Interviewer: The target is the Fe-S protein YdhL (DUF1289 family) from Comamonadaceae: MTEQVDKPVELPVASPAPLAARTKQVRVTGAFAADYADIVPSPCVSLCKMNADRSHCIGCYRSIDEIRAWSKADTAERQQIWLQALGRAGLGTNGRPLLPTV

The starting binder is this nanobody, numbered sequentially along its chain: DVQLVESGGGLVQAGGSLRLSCAASGFTISNYPMYWGRQAPGKGREWVSGISGVGGYTAYASSVKGRFTISRDNAKNTLYLQMNNLKPEDTALYYCARWVVGLLGYAVYWGQGTQVTVSS

Designer: All structures and effects on binding here are computed predictions, presumably reasonable guesses but not measurements.

Interviewer: The first variant combines N31D, V101T and L103G. In the binder's CDR1, N31 hydrogen-bonds to target R88; in CDR3, V101 rests on target L98, and L103 on target F32, A34, Q79 and L83. Do these mutations strengthen the binder's hold?

Designer: No, predicted binding gets far weaker, and no reliable pose emerges. Losing the leucine's hydrophobic contacts may contribute, though three simultaneous mutations obscure the cause.

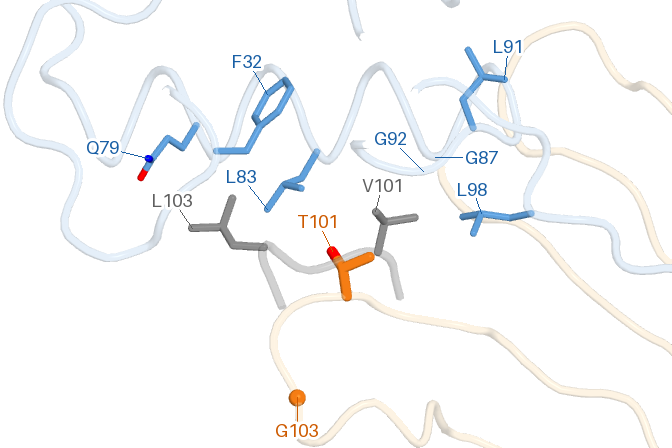
Binder L103G and V101T, overlaid on the starting pose near target F32, L83 and L98, with old side chains gray, new ones orange and target residues blue. In every panel, a dashed line is a polar contact in that particular model; the text follows the consensus of the predictions, so the two can differ.

Interviewer: In CDR2, binder I51 grazes target L99, and G53 makes backbone hydrogen bonds with target G87 and R88. Is a variant with I51F, G53H and, at the CDR3 leucine, L103W a weaker or stronger partner?

Designer: Much weaker, the prediction suggests, with no convincing placement. All three add bulk, which could crowd a close-fitting interface.

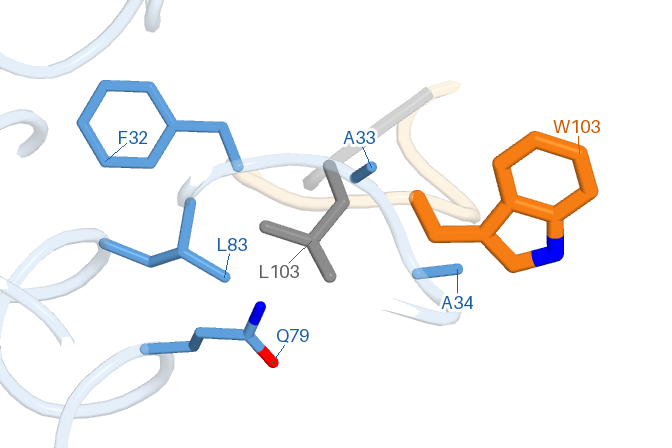
Binder L103W, overlaid on the starting pose near target F32, A34, Q79 and L83.

Interviewer: Binder I51 and A59 in CDR2 both brush target L99, while V101 meets target L98. Would the I51V, A59V, V101W variant bind less well than the starting design?

Designer: Yes, it is expected to bind far less well. Its pose is uncertain; tryptophan may be too large for the valine's place, but that mutation isn't isolated.

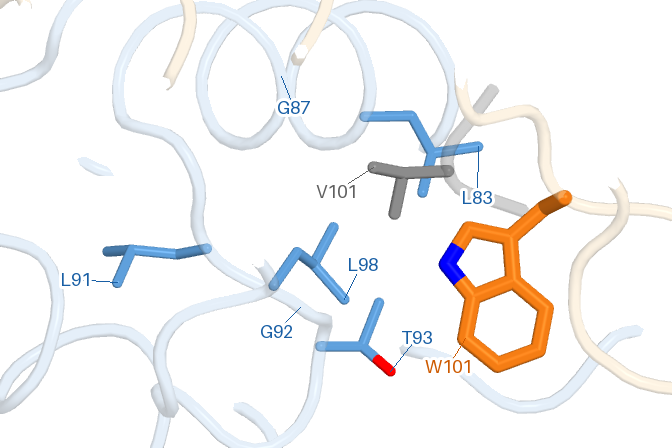
Binder V101W, overlaid on the starting pose near target L83, G92 and L98.

Interviewer: Evaluate N31D alone, replacing the asparagine bonded to target R88: better binder, worse, or equivalent?

Designer: A far worse binder in the prediction, with no trustworthy pose. Aspartate beside arginine looks like a natural salt bridge, so the contacts don't explain this. N31D could by itself account for the first variant's loss.

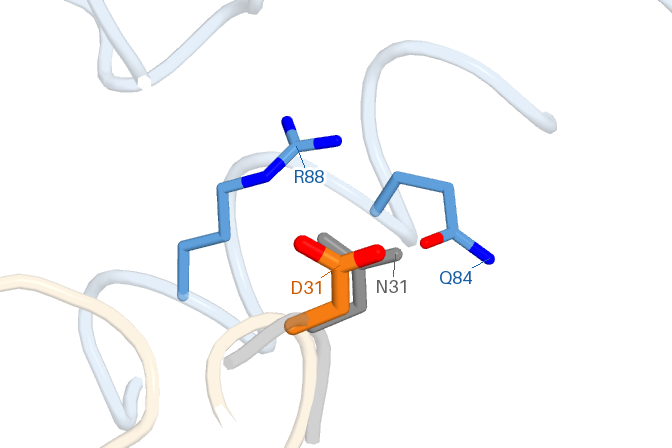
Binder N31D, overlaid on the starting pose near target Q84 and R88.

Interviewer: In CDR1, binder S30 skims target R88, while Y35 hydrogen-bonds to the backbone of target L98 and lies against L99 and P100. Does the nanobody bind better with S30Q and Y35L, plus V101T beside target L98?

Designer: No, modelled binding is worse, and the pose is unresolved. Leucine lacks tyrosine's hydroxyl, and threonine brings polarity to a hydrophobic contact; either might matter.

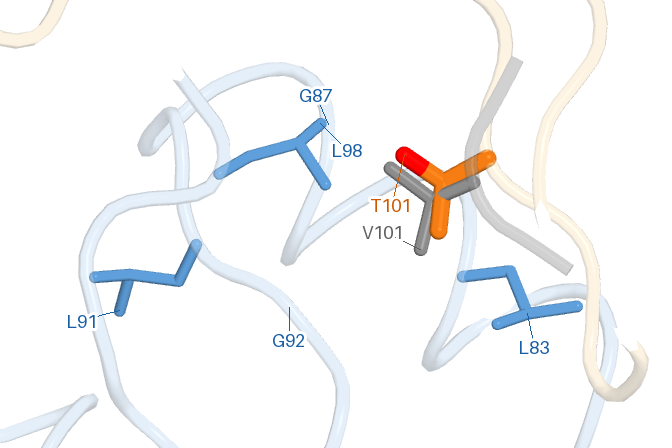
Binder V101T near target L83, G92 and L98.

Interviewer: Binder V54 in CDR2 sits against target H56, Y61 and R88, sharing a backbone hydrogen bond with that arginine. Could you tell me whether V54I, together with N31D and V101L, improves affinity?

Designer: No, predicted affinity drops sharply, leaving no dependable pose. Since N31D does that alone, we learn little about the other two.

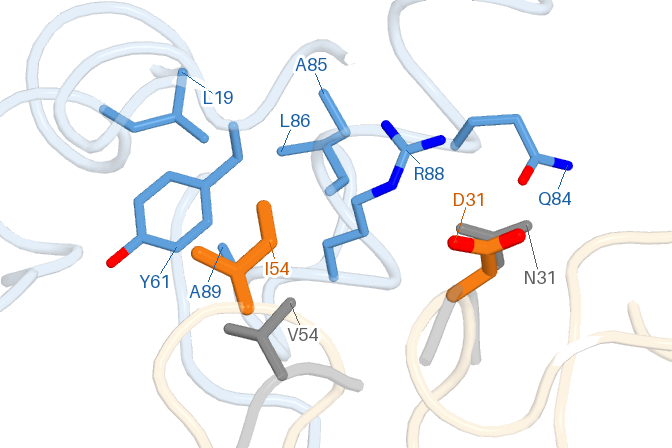
Binder V54I and N31D, overlaid on the starting pose near target Y61, Q84 and R88.

Interviewer: Binder S52 in CDR2 lightly touches the target from G87 to G90. Does S52N tighten the hold?

Designer: No, computed binding stays roughly where it was. The asparagine contacts target A89 and hydrogen-bonds to its backbone, perhaps only repaying the cost of shedding water.

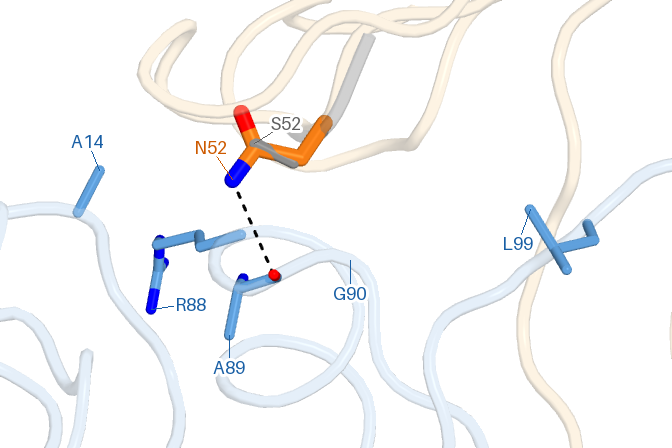
Binder S52N near target R88, A89 and G90.

Interviewer: Binder P33 in CDR1 rests on target G87. Is the P33A variant a weaker or stronger partner?

Designer: Neither, by the prediction, so the starting design remains the current lead. Alanine has the backbone NH that proline lacks, and a backbone hydrogen bond with target G87 may offset the lost ring contact.

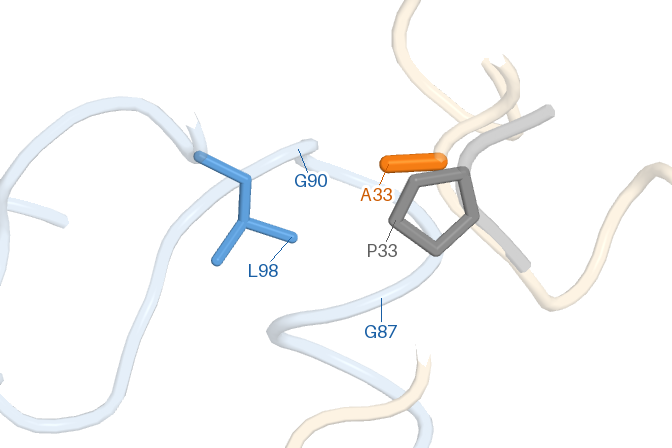
Binder P33A near target G87, G90 and L98.

Interviewer: Now P33A comes with G102L and A107D in CDR3. Binder G102 grazes target L83 and T93, and A107 has no lasting contact. Would this variant bind less well than the current lead?

Designer: No, it is predicted to bind far better, and all three mutations carry forward. The new residues touch the target lightly at most, but binder W99 gains contact with target L99, V101 with target L86, and L103 forms a backbone hydrogen bond to target T93. CDR3 may be settling into a better shape. P33A alone is neutral, which points to the other mutations or the combination.

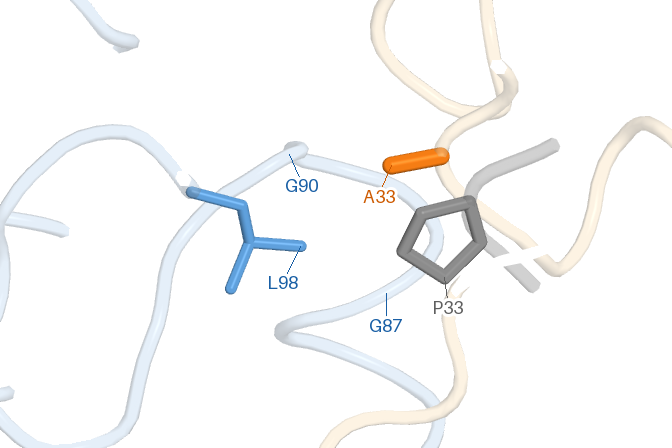
Binder P33A in the combined variant, near target G87, G90 and L98.

Interviewer: In the current lead, Y106 of CDR3 hydrogen-bonds to target T101. How does Y106Q rate: better, worse, or equivalent?

Designer: A worse binder, as modelled. Glutamine hardly reaches target T101, suggesting that tyrosine's long, rigid side chain positions the bond.

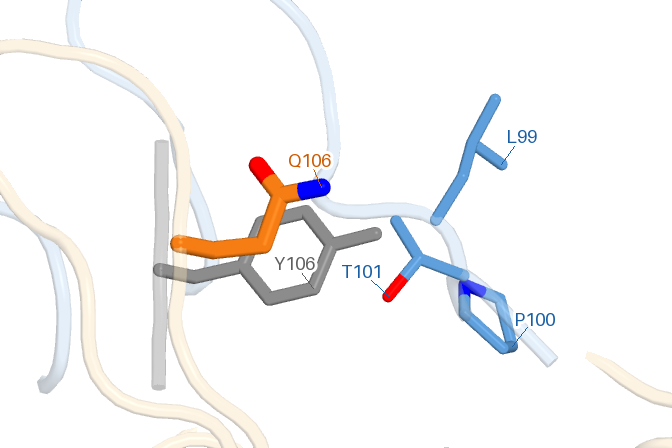
Binder Y106Q near target L99, P100 and T101.

Interviewer: Binder S52 now rests on target A89, G53 keeps its bonds to target G87 and R88, and L102 brushes target L83 and T93. Is binding better with S52Y, G53W and L102V?

Designer: No, it is predicted to be far worse, with no credible pose. Both variants that enlarge G53 fare badly, consistent with a close backbone approach needing glycine, although both carry other mutations.

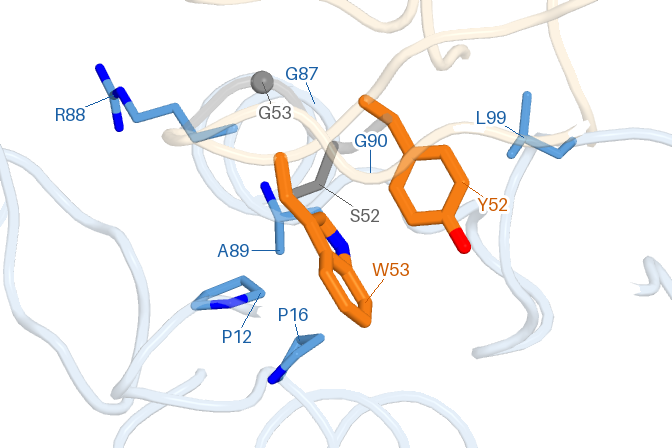
Binder G53W and S52Y near target G87, R88 and A89.

Interviewer: Binder A33 skims target G87, G90 and L98, S52 meets target A89, and Y106 bonds to target T101. Can you say whether A33Y, S52N and Y106H improve affinity?

Designer: Computed affinity drops, and the pose shifts. Y33 bonds to the backbone of target G87 and N52 to target Y61, but H106 has no stable contact. Binder Y35, G53 and V54 lose their bonds to target L98, G87 and R88 respectively, with V54 bonding to target N51 instead. The new bonds apparently don't make up for the old.

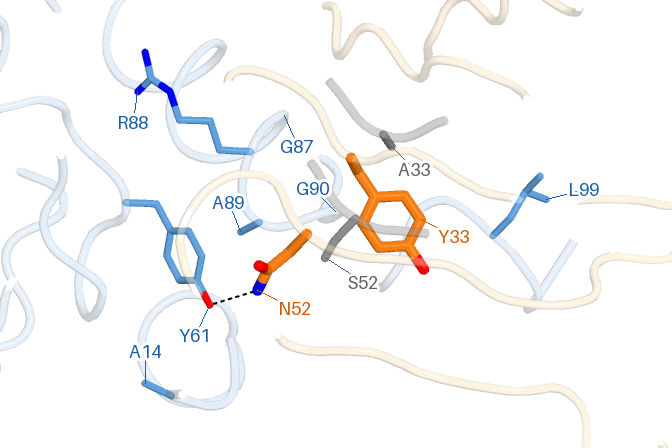
Binder S52N and A33Y near target Y61, G87, A89 and G90.

Interviewer: Binder W99 in CDR3 lies against target L98, L99 and P100. Does W99V strengthen the grip?

Designer: Yes, it strengthens predicted binding and joins the current lead. Valine only grazes target L98, but binder Y106 now presses on that leucine and hydrogen-bonds to the backbone of target L99. Removing the bulky ring probably lets the tyrosine move in.

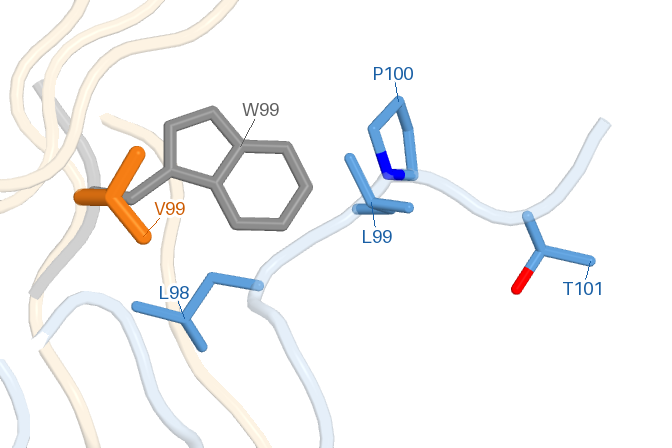
Binder W99V near target L98, L99 and P100.

Interviewer: Binder G55 in CDR2 makes no consistent contact. Does G55I give a weaker or stronger partner?

Designer: Apparently neither in the prediction, so glycine stays. Isoleucine reaches target P16 and Y61, but binder G53 loses both backbone bonds and V101 loses contact with target L83. Gains and losses seem to cancel.

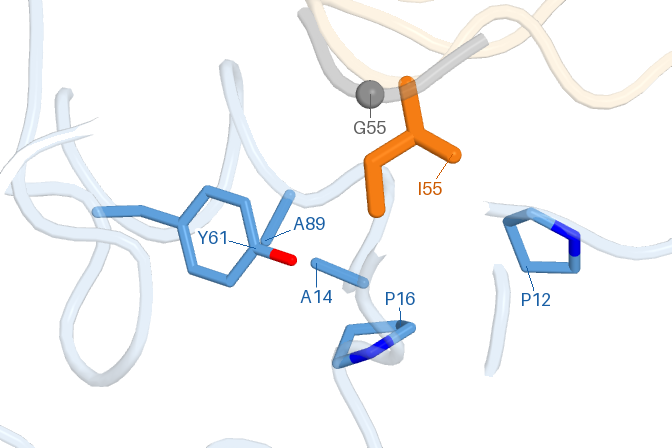
Binder G55I near target P16 and Y61.

Interviewer: Binder V101 now nestles among target L83, L86, G92 and L98. Would the V101I variant bind less well than the current lead?

Designer: Yes, less well, as computed. Of those four, isoleucine keeps only L86 and L98. The site seems sized for valine, which fits the losses of the variants carrying threonine, leucine or tryptophan there.

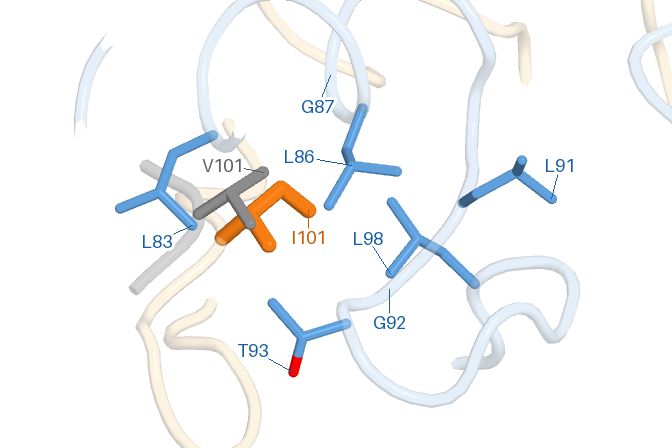
Binder V101I near target L83, L86, G92 and L98.

Interviewer: Evaluate N31Q, which lengthens the side chain bonded to target R88: better, worse, or equivalent?

Designer: A worse binder, by prediction. Glutamine keeps the bond and leans on the arginine, but binder G53 loses its bond to target G87, and V101 its contact with target L83. The extra length may nudge the binder out of position.

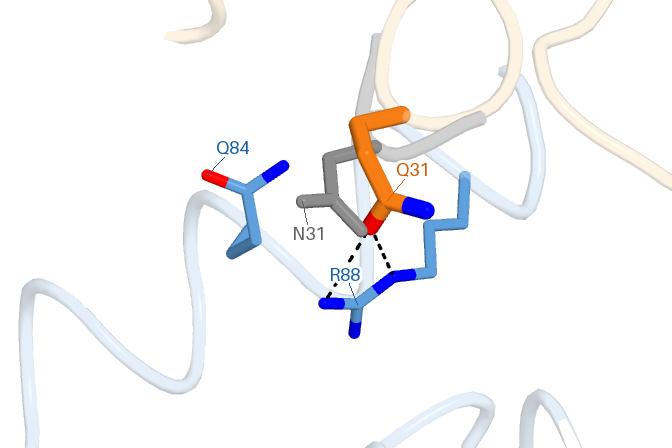
Binder N31Q near target Q84 and R88.

Interviewer: Binder Y32 in CDR1 brushes target Q84 and G87, Y57 in CDR2 rests on target P97, and L103 covers target F32, A34, Q79 and L83. Does the nanobody bind better with Y32F, Y57L and L103V?

Designer: No, it is expected to bind worse. Binder F32 keeps its light contacts, while L57 trades target P97 for P16. V103 retains the backbone bond to target T93 but packs only against L83. Lost packing at either shortened side chain could be responsible.

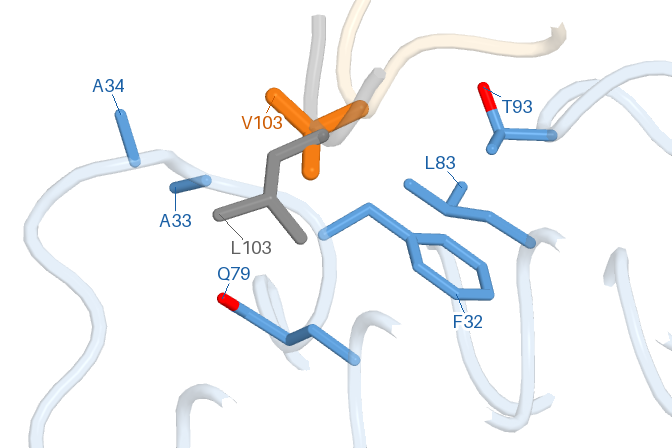
Binder L103V near target F32, A34, Q79, L83 and T93.

Interviewer: Binder Y35 bonds to the backbone of target L98 and touches P100. Could you tell me whether Y35I improves affinity?

Designer: No, predicted affinity is steady, so tyrosine stays. Isoleucine keeps the contact with target P100 without the hydrogen bond, and binder V101 loses touch with target G92. That bond therefore looks dispensable here, and the earlier Y35L variant may suffer from leucine's shape or its other mutations.

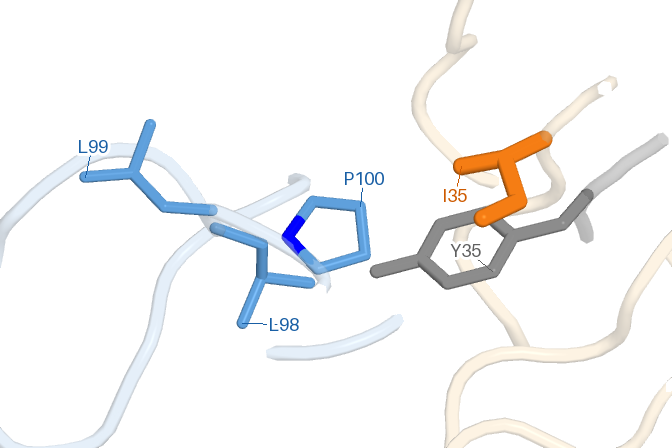
Binder Y35I near target L98, L99 and P100.

Interviewer: Which design comes out best overall?

Designer: The one carrying P33A, W99V, G102L and A107D, which has a confidently modelled interface and is predicted to bind far better than the start: DVQLVESGGGLVQAGGSLRLSCAASGFTISNYAMYWGRQAPGKGREWVSGISGVGGYTAYASSVKGRFTISRDNAKNTLYLQMNNLKPEDTALYYCARVVVLLLGYDVYWGQGTQVTVSS

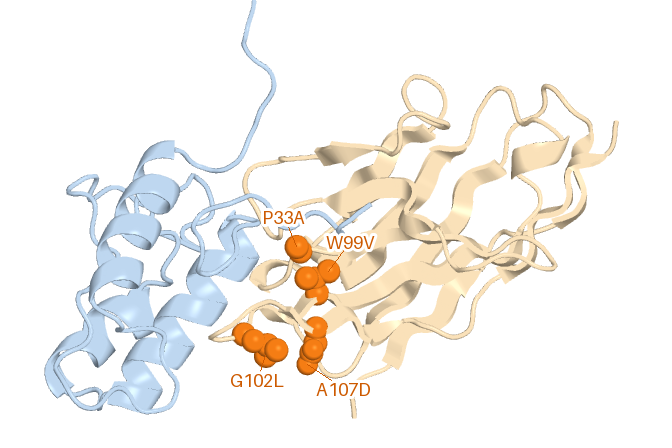
The final complex, with the target pale blue, the binder pale orange and the side chains from P33A, W99V, G102L and A107D as orange spheres.

Interviewer: What does this target want from a binder?

Designer: The predictions favor a close approach to the helix end at target G87 and R88, with asparagine at binder position 31 and backbone hydrogen bonds from A33, G53 and V54. They also favor well-fitted hydrophobic side chains in CDR3: valine at 101 among the target's leucines, and probably leucine at 103 reaching target F32 and A34. Binder L102 and D107 belong to a favorable combination despite little direct contact.

Along the target loop from P97 to P100, they favor a small valine at binder position 99 with tyrosine at 106. Binder Y57, framework W47 and either tyrosine or isoleucine at 35 complete the packing there.

They disfavor aspartate or glutamine at binder position 31, isoleucine at 101 and glutamine at 106. Less certainly, they argue against bulk at 53 or resizing 103. Added contacts bring no predicted gain when they cost the backbone bonds at the helix end.